# Designing a minibinder for a TnsA endonuclease N-terminal domain-containing protein

The target is a TnsA endonuclease N-terminal domain-containing protein from Gammaproteobacteria.

Target sequence: MERDFLVLLDFDLTVDDVLEQPFRIAFRGADGRQRHYTPDFLVEYENGNRVIYEVKYRSNLKDDWASLKPRFRAAIRYAKTNGMRFAIATEVEIRGTSYLANAKFLRPYRDCTPAPAIDEHLIKTLVVLGETTPESLLAAAYWSLDNRIKAVAPLWRLIATRRIHADLYEPLTMTTPIWTTLEDGLG

Starting binder: MDISARLVYDFDPDTRSPVAHLYLSVSSDDIDMEIYFFAPADASGRRRHGRRARRPYDSLLSFFRDIF

Folding the sequences together gives this model.
């Protein structure tokens, strides 16, 4: 589950840095003894926000709540003292939508070499059409099947780099609604 | 036992960086603290056809209502 969480963080363009097991937090356990807790991740976002993440299954939260509560309270206090936030990520937030599958699908295209002429043409065509689908965009932008095929990888890259938008919580297909604005298209 | 939950949005529609985080605040007689939960970033923060991509948030609320 932690690996899948890292896939989401890598795919998120607003993430600047990820630190695994960043620090130990001292707290008193339910038994009154001094204990230590190391959160799973510290994430820094491009806007300067820092978030401490703990990755847990929802069943663990339910079954172990009493034992987990003192360490979560300590993590929340630590976060407030250091100008951070504390958050939990479960299998439902990580795997519960098509977002993870879409991130894995789009990731290879993000690293593809830009095709500026194709990119510009796709963006300008989409602005004129408004909301459409990949299938309809390619048909509007290129009259030949060969040129439509060549534009598929650039289209996925433009979605992966957020120059073209889609609802990534739903499956991404050739019929998924896509859109952009002049601001988001200009890169 | 009374459980209250508050859905808190941290949403910036004016940047190219999606900072839309869903935060669930859970407070009860047994839980006197605010706990936030992760949500995958919505890259633009914009809605398609007025729809909101809120499905993971509703699932989290249901989970806490079921266990408390």
């Amino acid at each position: 589950m932690e690996r899948d969480f890292l896939v989401l963080l890598d795919f998120d363009l607003t993430v600047d840095d990820v630190l695994e097991q960043p620090f130990r937090i001292a707290f008193r356990g339910a038994d009154g003894r001094q204990r230590h807790y190391t959160p799973d991740f510290l994430v820094e976002y491009e806007n300067g926000n820092r978030v401490i993440y703990e990755v847990k299954y929802r069943s663990n939260l339910k079954d172990d709540w009493a034992s987990l509560k003192p360490r979560f309270r300590a993590a929340i206090r630590y976060a407030k003292t250091n100008g951070m936030r504390f958050a939990i990520a479960t299998e439902v937030e990580i795997r519960g939508t098509s977002y993870l599958a879409n991130a894995k699908f789009l990731r290879p295209y993000r690293d593809c070499t830009p095709a500026p002429a194709i990119d510009e043409h796709l963006i300008k065509t989409l602005v004129v059409l408004g909301e459409t689908t990949p299938e309809s965009l390619l048909a509007a932008a290129y009259w030949s099947l060969d040129n439509r095929i060549k534009a598929v990888a650039p289209l996925w890259r433009l979605i992966a780099t957020r120059r073209i938008h889609a609802d990534l919580y739903e499956p991404l297909t050739m019929t998924t609604p896509i859109w952009t604005t002049l601001e988001d298209g200009l890169g | 036992m009374d459980i209250s939950a508050r859905l808190v949005y941290d949403f910036d529609p004016d940047t190219r960086s999606p900072v839309a985080h869903l935060y669930l605040s859970v407070s009860s007689d047994d839980i006197d603290m605010e706990i936030y939960f992760f949500a995958p970033a919505d890259a633009s923060g914009r809605r398609r056809h007025g729809r909101r991509a809120r499905r993971p948030y509703d699932s989290l609320l249901s989970f806490f209502r079921d266990i408390f």

All structures here are computed models, so every effect on binding is a prediction rather than a measurement.

1. What does Ser17Asn+Pro18Asn do to the binder? It ranks about level with the starting design, which remains the reference, the best design so far. Neither loop position had a steady contact. Asn17 now only grazes target Thr14, and Asn18 finds no partner.

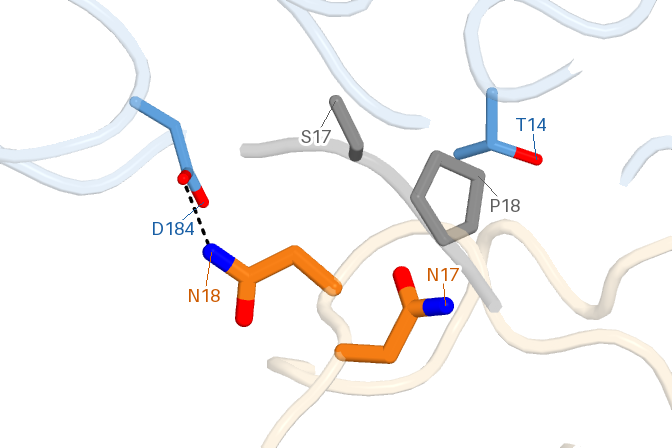
Ser17Asn+Pro18Asn with target Thr14 and Asp184, showing old side chains in gray, new ones in orange and target residues in blue. Throughout, dashed lines are the polar contacts of just the one model drawn; a bond that most other predictions lack is treated as absent in the text.

2. How does Arg16Lys+Glu34Asp compare? The ranking is essentially unchanged, and the reference stays. Both mutations preserve charge at loop positions that contribute little: residue 16 has no steady contact, and residue 34 brushes target Ile76 before and after.

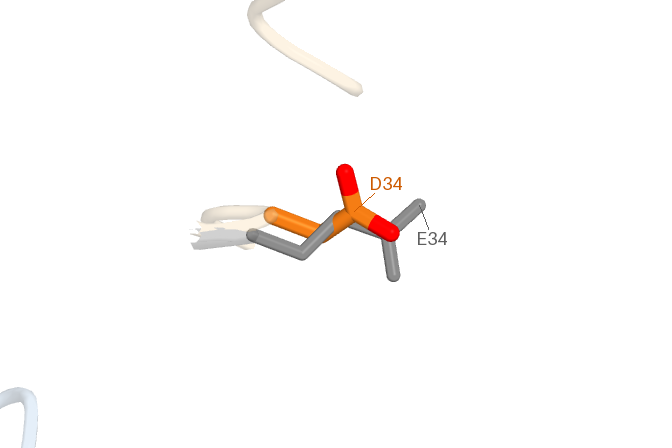
Glu34Asp, with no target residue near enough to draw.

3. What comes of Asp10Leu+Arg52Thr? This mutant is expected to be a stronger binder and becomes the reference. Loop residue Asp10 only skimmed target Asn49 and Arg85, whereas Leu10 rests against target Tyr45 and Asn49 and hydrogen-bonds through its backbone to target Asn47 and Asn49. In the helix, Thr52 meets target Tyr169, where the arginine had no steady contact. Less charged side chains may sit more comfortably against these tyrosines, though either mutation could account for the gain.

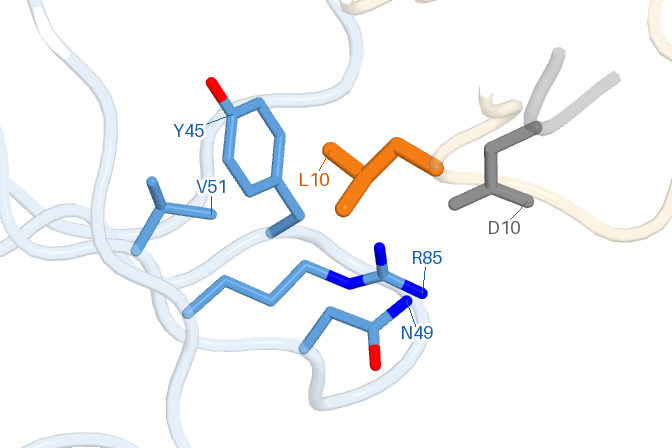
Asp10Leu with target Tyr45, Asn49, Val51 and Arg85.

4. How does Phe11Thr+Tyr23Trp+Phe38Gln fare? It ranks far worse, and no reliable bound arrangement emerges. In the reference, Phe11 lies against target Thr14 and Tyr45, and strand residue Tyr23 hydrogen-bonds to target Tyr45 and Tyr53. Phe38 nestles among target Phe5, Leu8, Tyr53 and Ala89. Tryptophan lacks tyrosine's hydroxyl, and glutamine is probably too polar for that hydrophobic patch, but the effects cannot be separated.

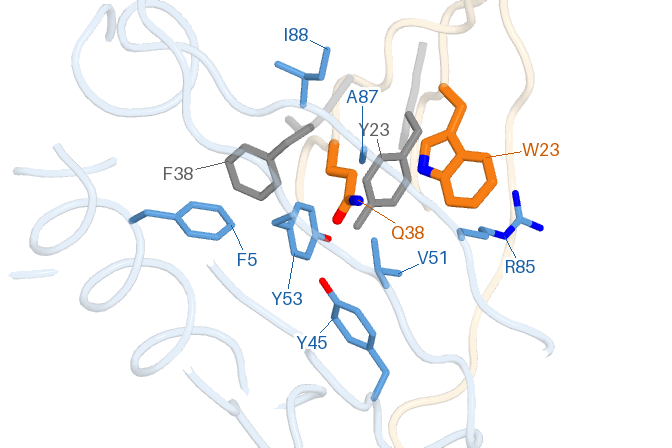
Phe38Gln and Tyr23Trp with target Phe5, Tyr45, Tyr53 and Ala87.

5. What happens with Asp32Arg+Gly45Leu+Arg46Gly? A weaker binder is expected. Among these loop positions, Leu45 gains contact with target Asp167 and Tyr169. However, Arg32 loses the aspartate's salt bridge to target Arg73, keeping only a backbone hydrogen bond, and Gly46 gives up salt bridges to target Glu183 and Asp184. The lost charge pairing plausibly outweighs the new packing.

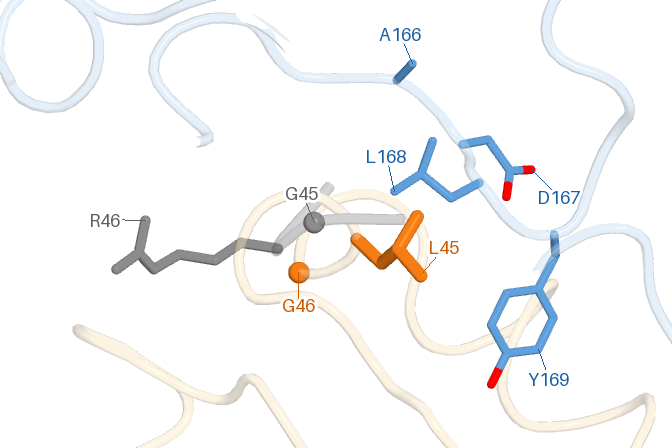
Gly45Leu and Arg46Gly with target Ala166, Asp167, Leu168 and Tyr169.

6. Where does Ile35Trp+His49Glu rank? It ranks far worse, with no dependable placement on the target. Strand residue Ile35 sat against target Ile88, while loop residue His49 had no steady partner. Tryptophan's bulk may crowd the strand where it pairs with the target, although this mutant cannot exclude an effect of the glutamate.

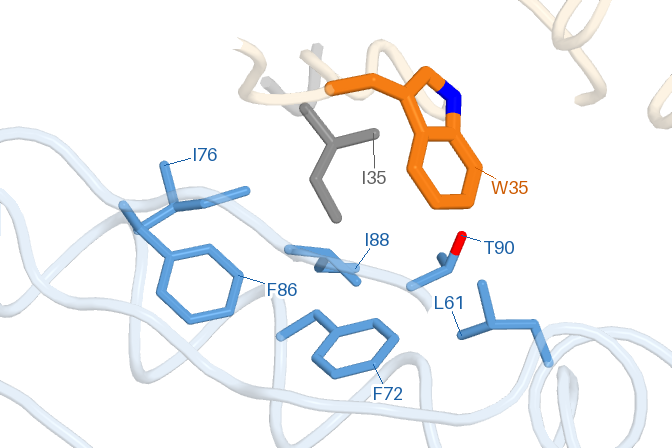
Ile35Trp with target Leu61, Phe72, Ile76, Phe86, Ile88 and Thr90.

7. What is the effect of Tyr23Ala+Phe38Ala? The mutant is expected to be a far weaker binder, and its position on the target is uncertain. Both rings touched target Tyr53, with Phe38 also covering target Phe5 and Leu8. Alanine can still make backbone hydrogen bonds, so the loss suggests that at least one of these rings is needed.

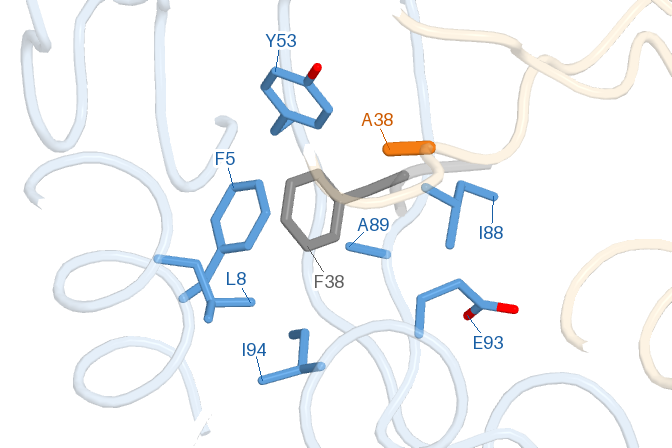
Phe38Ala with target Phe5, Leu8, Tyr53 and Ala89.

8. And Leu10Arg+Phe38Ser? This ranks far worse, and the model cannot settle on a complex. Arginine brings a charge to where Leu10 met target Tyr45, and small, polar serine cannot fill Phe38's hydrophobic site. Losing Phe38 is the common thread with mutants 4 and 7, which implicates it, though it is never changed alone.

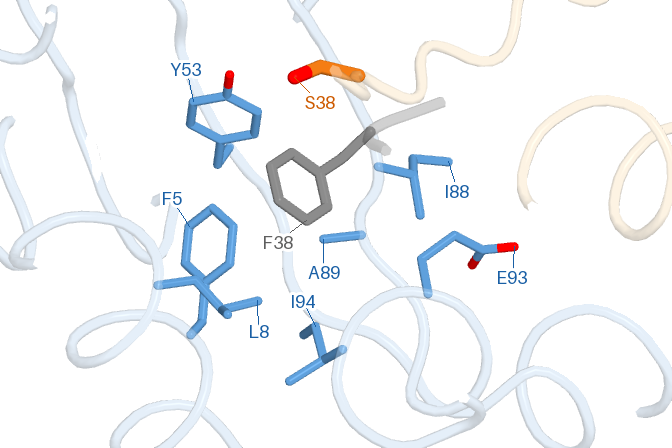
Phe38Ser with target Phe5, Leu8, Tyr53 and Ala89.

9. What follows from Ala39Leu+Asp42Gln+Pro56Gln? Expected to be a far stronger binder, this mutant becomes the reference. Gln42 lies against target Tyr169, where the aspartate had no steady contact. Loop residue Leu39 and helix residue Gln56 still only brush that tyrosine, but now also graze target Glu93. Elsewhere, Leu10 shifts from target Tyr45 and Asn49 to Arg85. Removing a negative charge near an acidic region, or a proline from a helix, could help; the light new contacts hardly explain so large a gain.

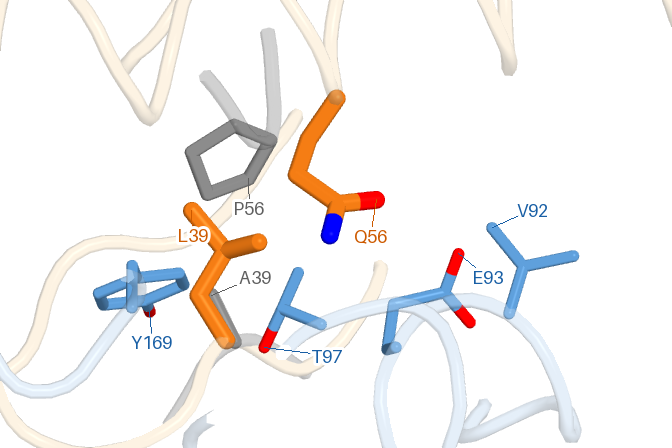
Pro56Gln and Ala39Leu with target Val92, Glu93, Thr97 and Tyr169.

10. How does Asp14Glu+Ile35Trp perform? It ranks worse. Glu14 merely skims target Thr161. Trp35 keeps contact with target Ile88 and trades target Trp65 for Leu61 and Thr90, while the binder shifts, bringing its Arg6 near the like-charged target Arg85. Together with mutant 6, this suggests that the larger ring fits only by displacing the binder.

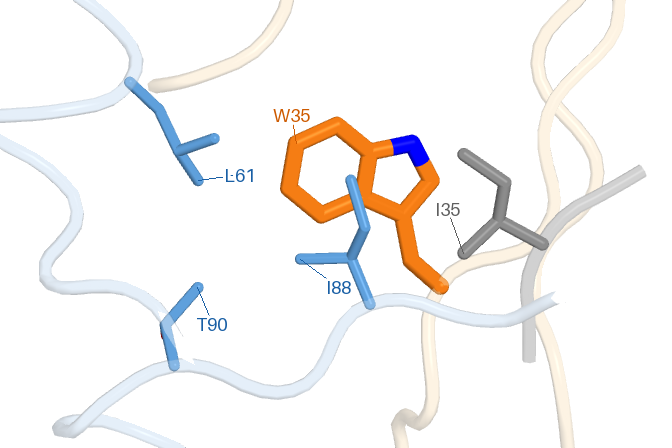
Ile35Trp with target Leu61, Ile88 and Thr90.

11. What does Ala41Pro+His49Glu bring? It ranks about the same, so the reference stays. Pro41 keeps the backbone hydrogen bond to target Tyr99 and leans on its ring, but loses the bond to target Arg162. Glu49 touches target Asp167 despite their like charges. Its tolerance here points toward Trp35 as the main problem in mutant 6.

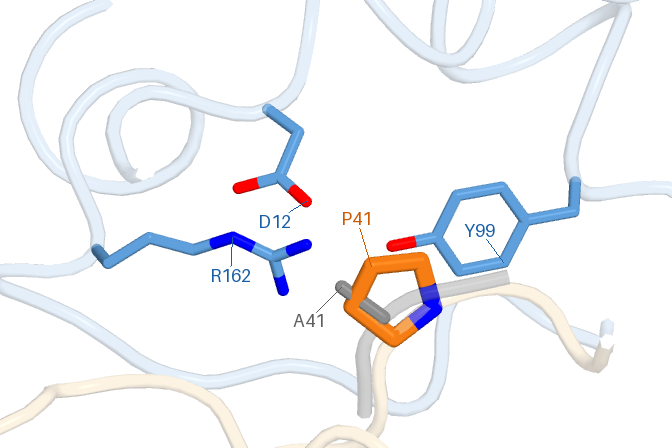
Ala41Pro with target Asp12, Tyr99 and Arg162.

12. What about Phe11Asn+Pro18Gly+Asp32Arg? A far weaker binder is expected. Asn11 hydrogen-bonds to target Asn47 but surrenders the ring's contacts with target Asn49, Val51 and Arg85. Gly18 loses the contact that Pro18 now makes with target Arg162. As in mutant 5, Arg32 replaces the salt bridge to target Arg73 with a like charge. Any of these could contribute.

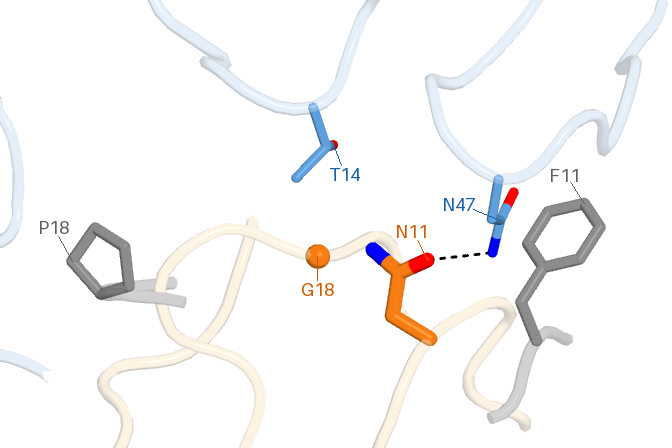
Phe11Asn and Pro18Gly with target Thr14 and Asn47.

13. How does Ile31Asp+Arg47Asn turn out? It ranks worse, and the binder shifts. Asp31 forms salt bridges with target Lys69 and Arg73 but gives up the isoleucine's contact with target Trp65. In another loop, Asn47 loses the arginine's salt bridge to target Glu131. New charge pairs on an exposed surface apparently do not repay these losses.

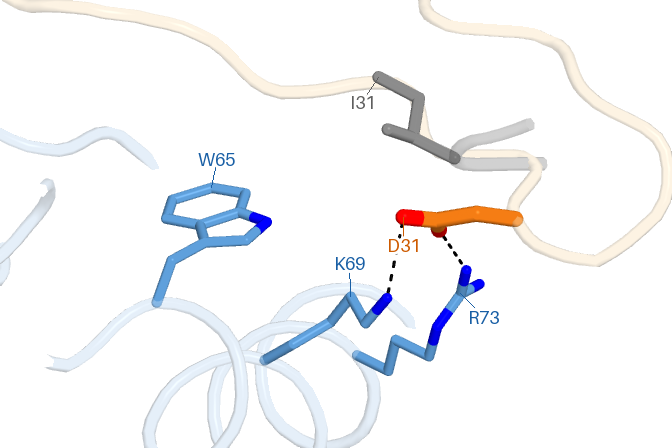
Ile31Asp with target Trp65, Lys69 and Arg73.

14. What does Arg16Tyr+Pro40Ala change? The mutant is expected to be a weaker binder. Position 16 has no steady contact either way, making position 40 the likelier cause. Pro40 touched target Tyr99 and Tyr169 and hydrogen-bonded to the latter through its backbone, whereas alanine only grazes Tyr169. Proline probably both shapes this loop and offers a surface suited to aromatic rings.

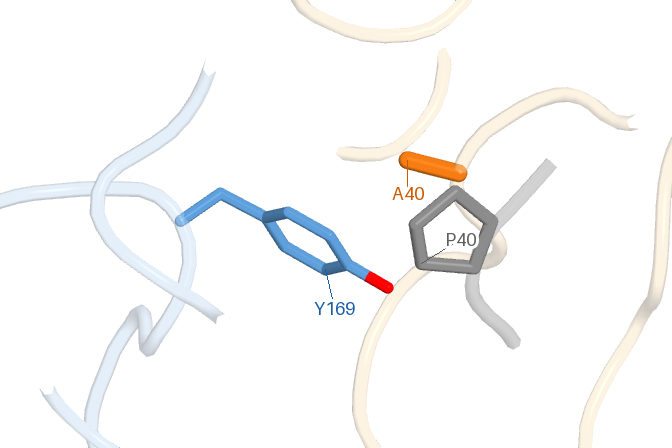
Pro40Ala with target Tyr169.

15. How does Leu10Phe+Ala41Tyr+Phe64Trp measure up? It ranks far worse, with the binder displaced. Phe10 loses target Arg85, and Tyr41 loses the backbone hydrogen bonds to target Tyr99 and Arg162. In the helix, Trp64 extends from target Trp65 to Leu61 and Ile88. The added bulk seems to unseat the loops, though no single mutation can be blamed.

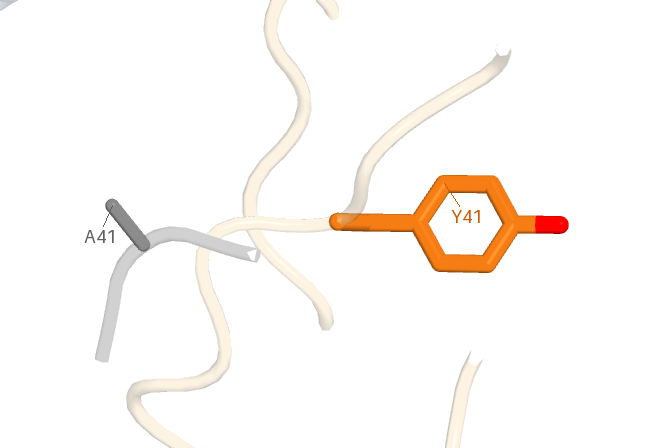
Ala41Tyr, with no target residue near enough to draw.

16. What results from Ala20Gln+Ala53Leu? It ranks better and becomes the reference. Loop position 20 has no steady contact before or after, but in the helix Leu53 reaches target Tyr169, which alanine did not. Binder Gln42 also gains a hydrogen bond to that tyrosine. Better coverage of the ring is the likeliest explanation, although the mutations are not tested separately.

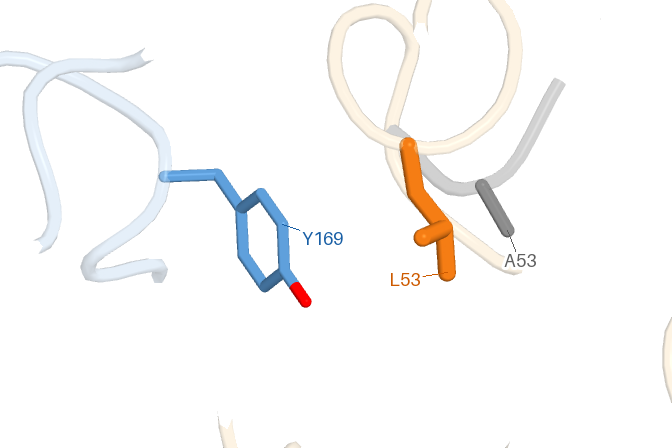
Ala53Leu with target Tyr169.

The best design overall is mutant 16, which carries Asp10Leu+Ala20Gln+Ala39Leu+Asp42Gln+Arg52Thr+Ala53Leu+Pro56Gln. It ranks far better than the starting binder, and its interface is predicted with confidence.

Final binder: MDISARLVYLFDPDTRSPVQHLYLSVSSDDIDMEIYFFLPAQASGRRRHGRTLRRQYDSLLSFFRDIF

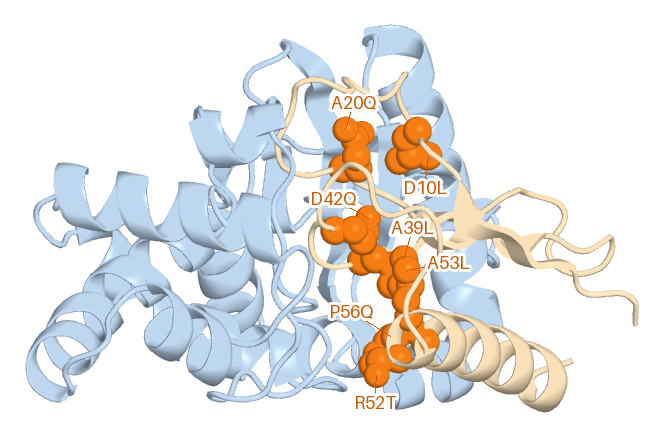
The final complex, with the target in pale blue, the binder in pale orange and side chains that differ from the start as orange spheres.

What does this target want from a binder? The predictions favor a strand whose Tyr36 and Phe38 make backbone hydrogen bonds with target Ile88, with the Phe38 ring against target Phe5, Leu8 and Tyr53, and Tyr23 alongside. They favor surrounding target Tyr169 with uncharged side chains, here Pro40, Gln42, Thr52 and Leu53, since every improvement adds contact there. The favored design also has Leu10 and Phe11 against target Arg85, acidic Asp32 opposite target Arg73, and hydrophobic Ile31, Ile35, Phe64 and Phe68 around target Trp65.

The predictions disfavor small or polar replacements for Phe11 and Phe38, tryptophan at 35, arginine at 32 and alanine at 40. They also disfavor enlarging positions 10, 41 and 64 together. Because every mutant combines several mutations, these preferences are inferences, best supported where different mutants agree.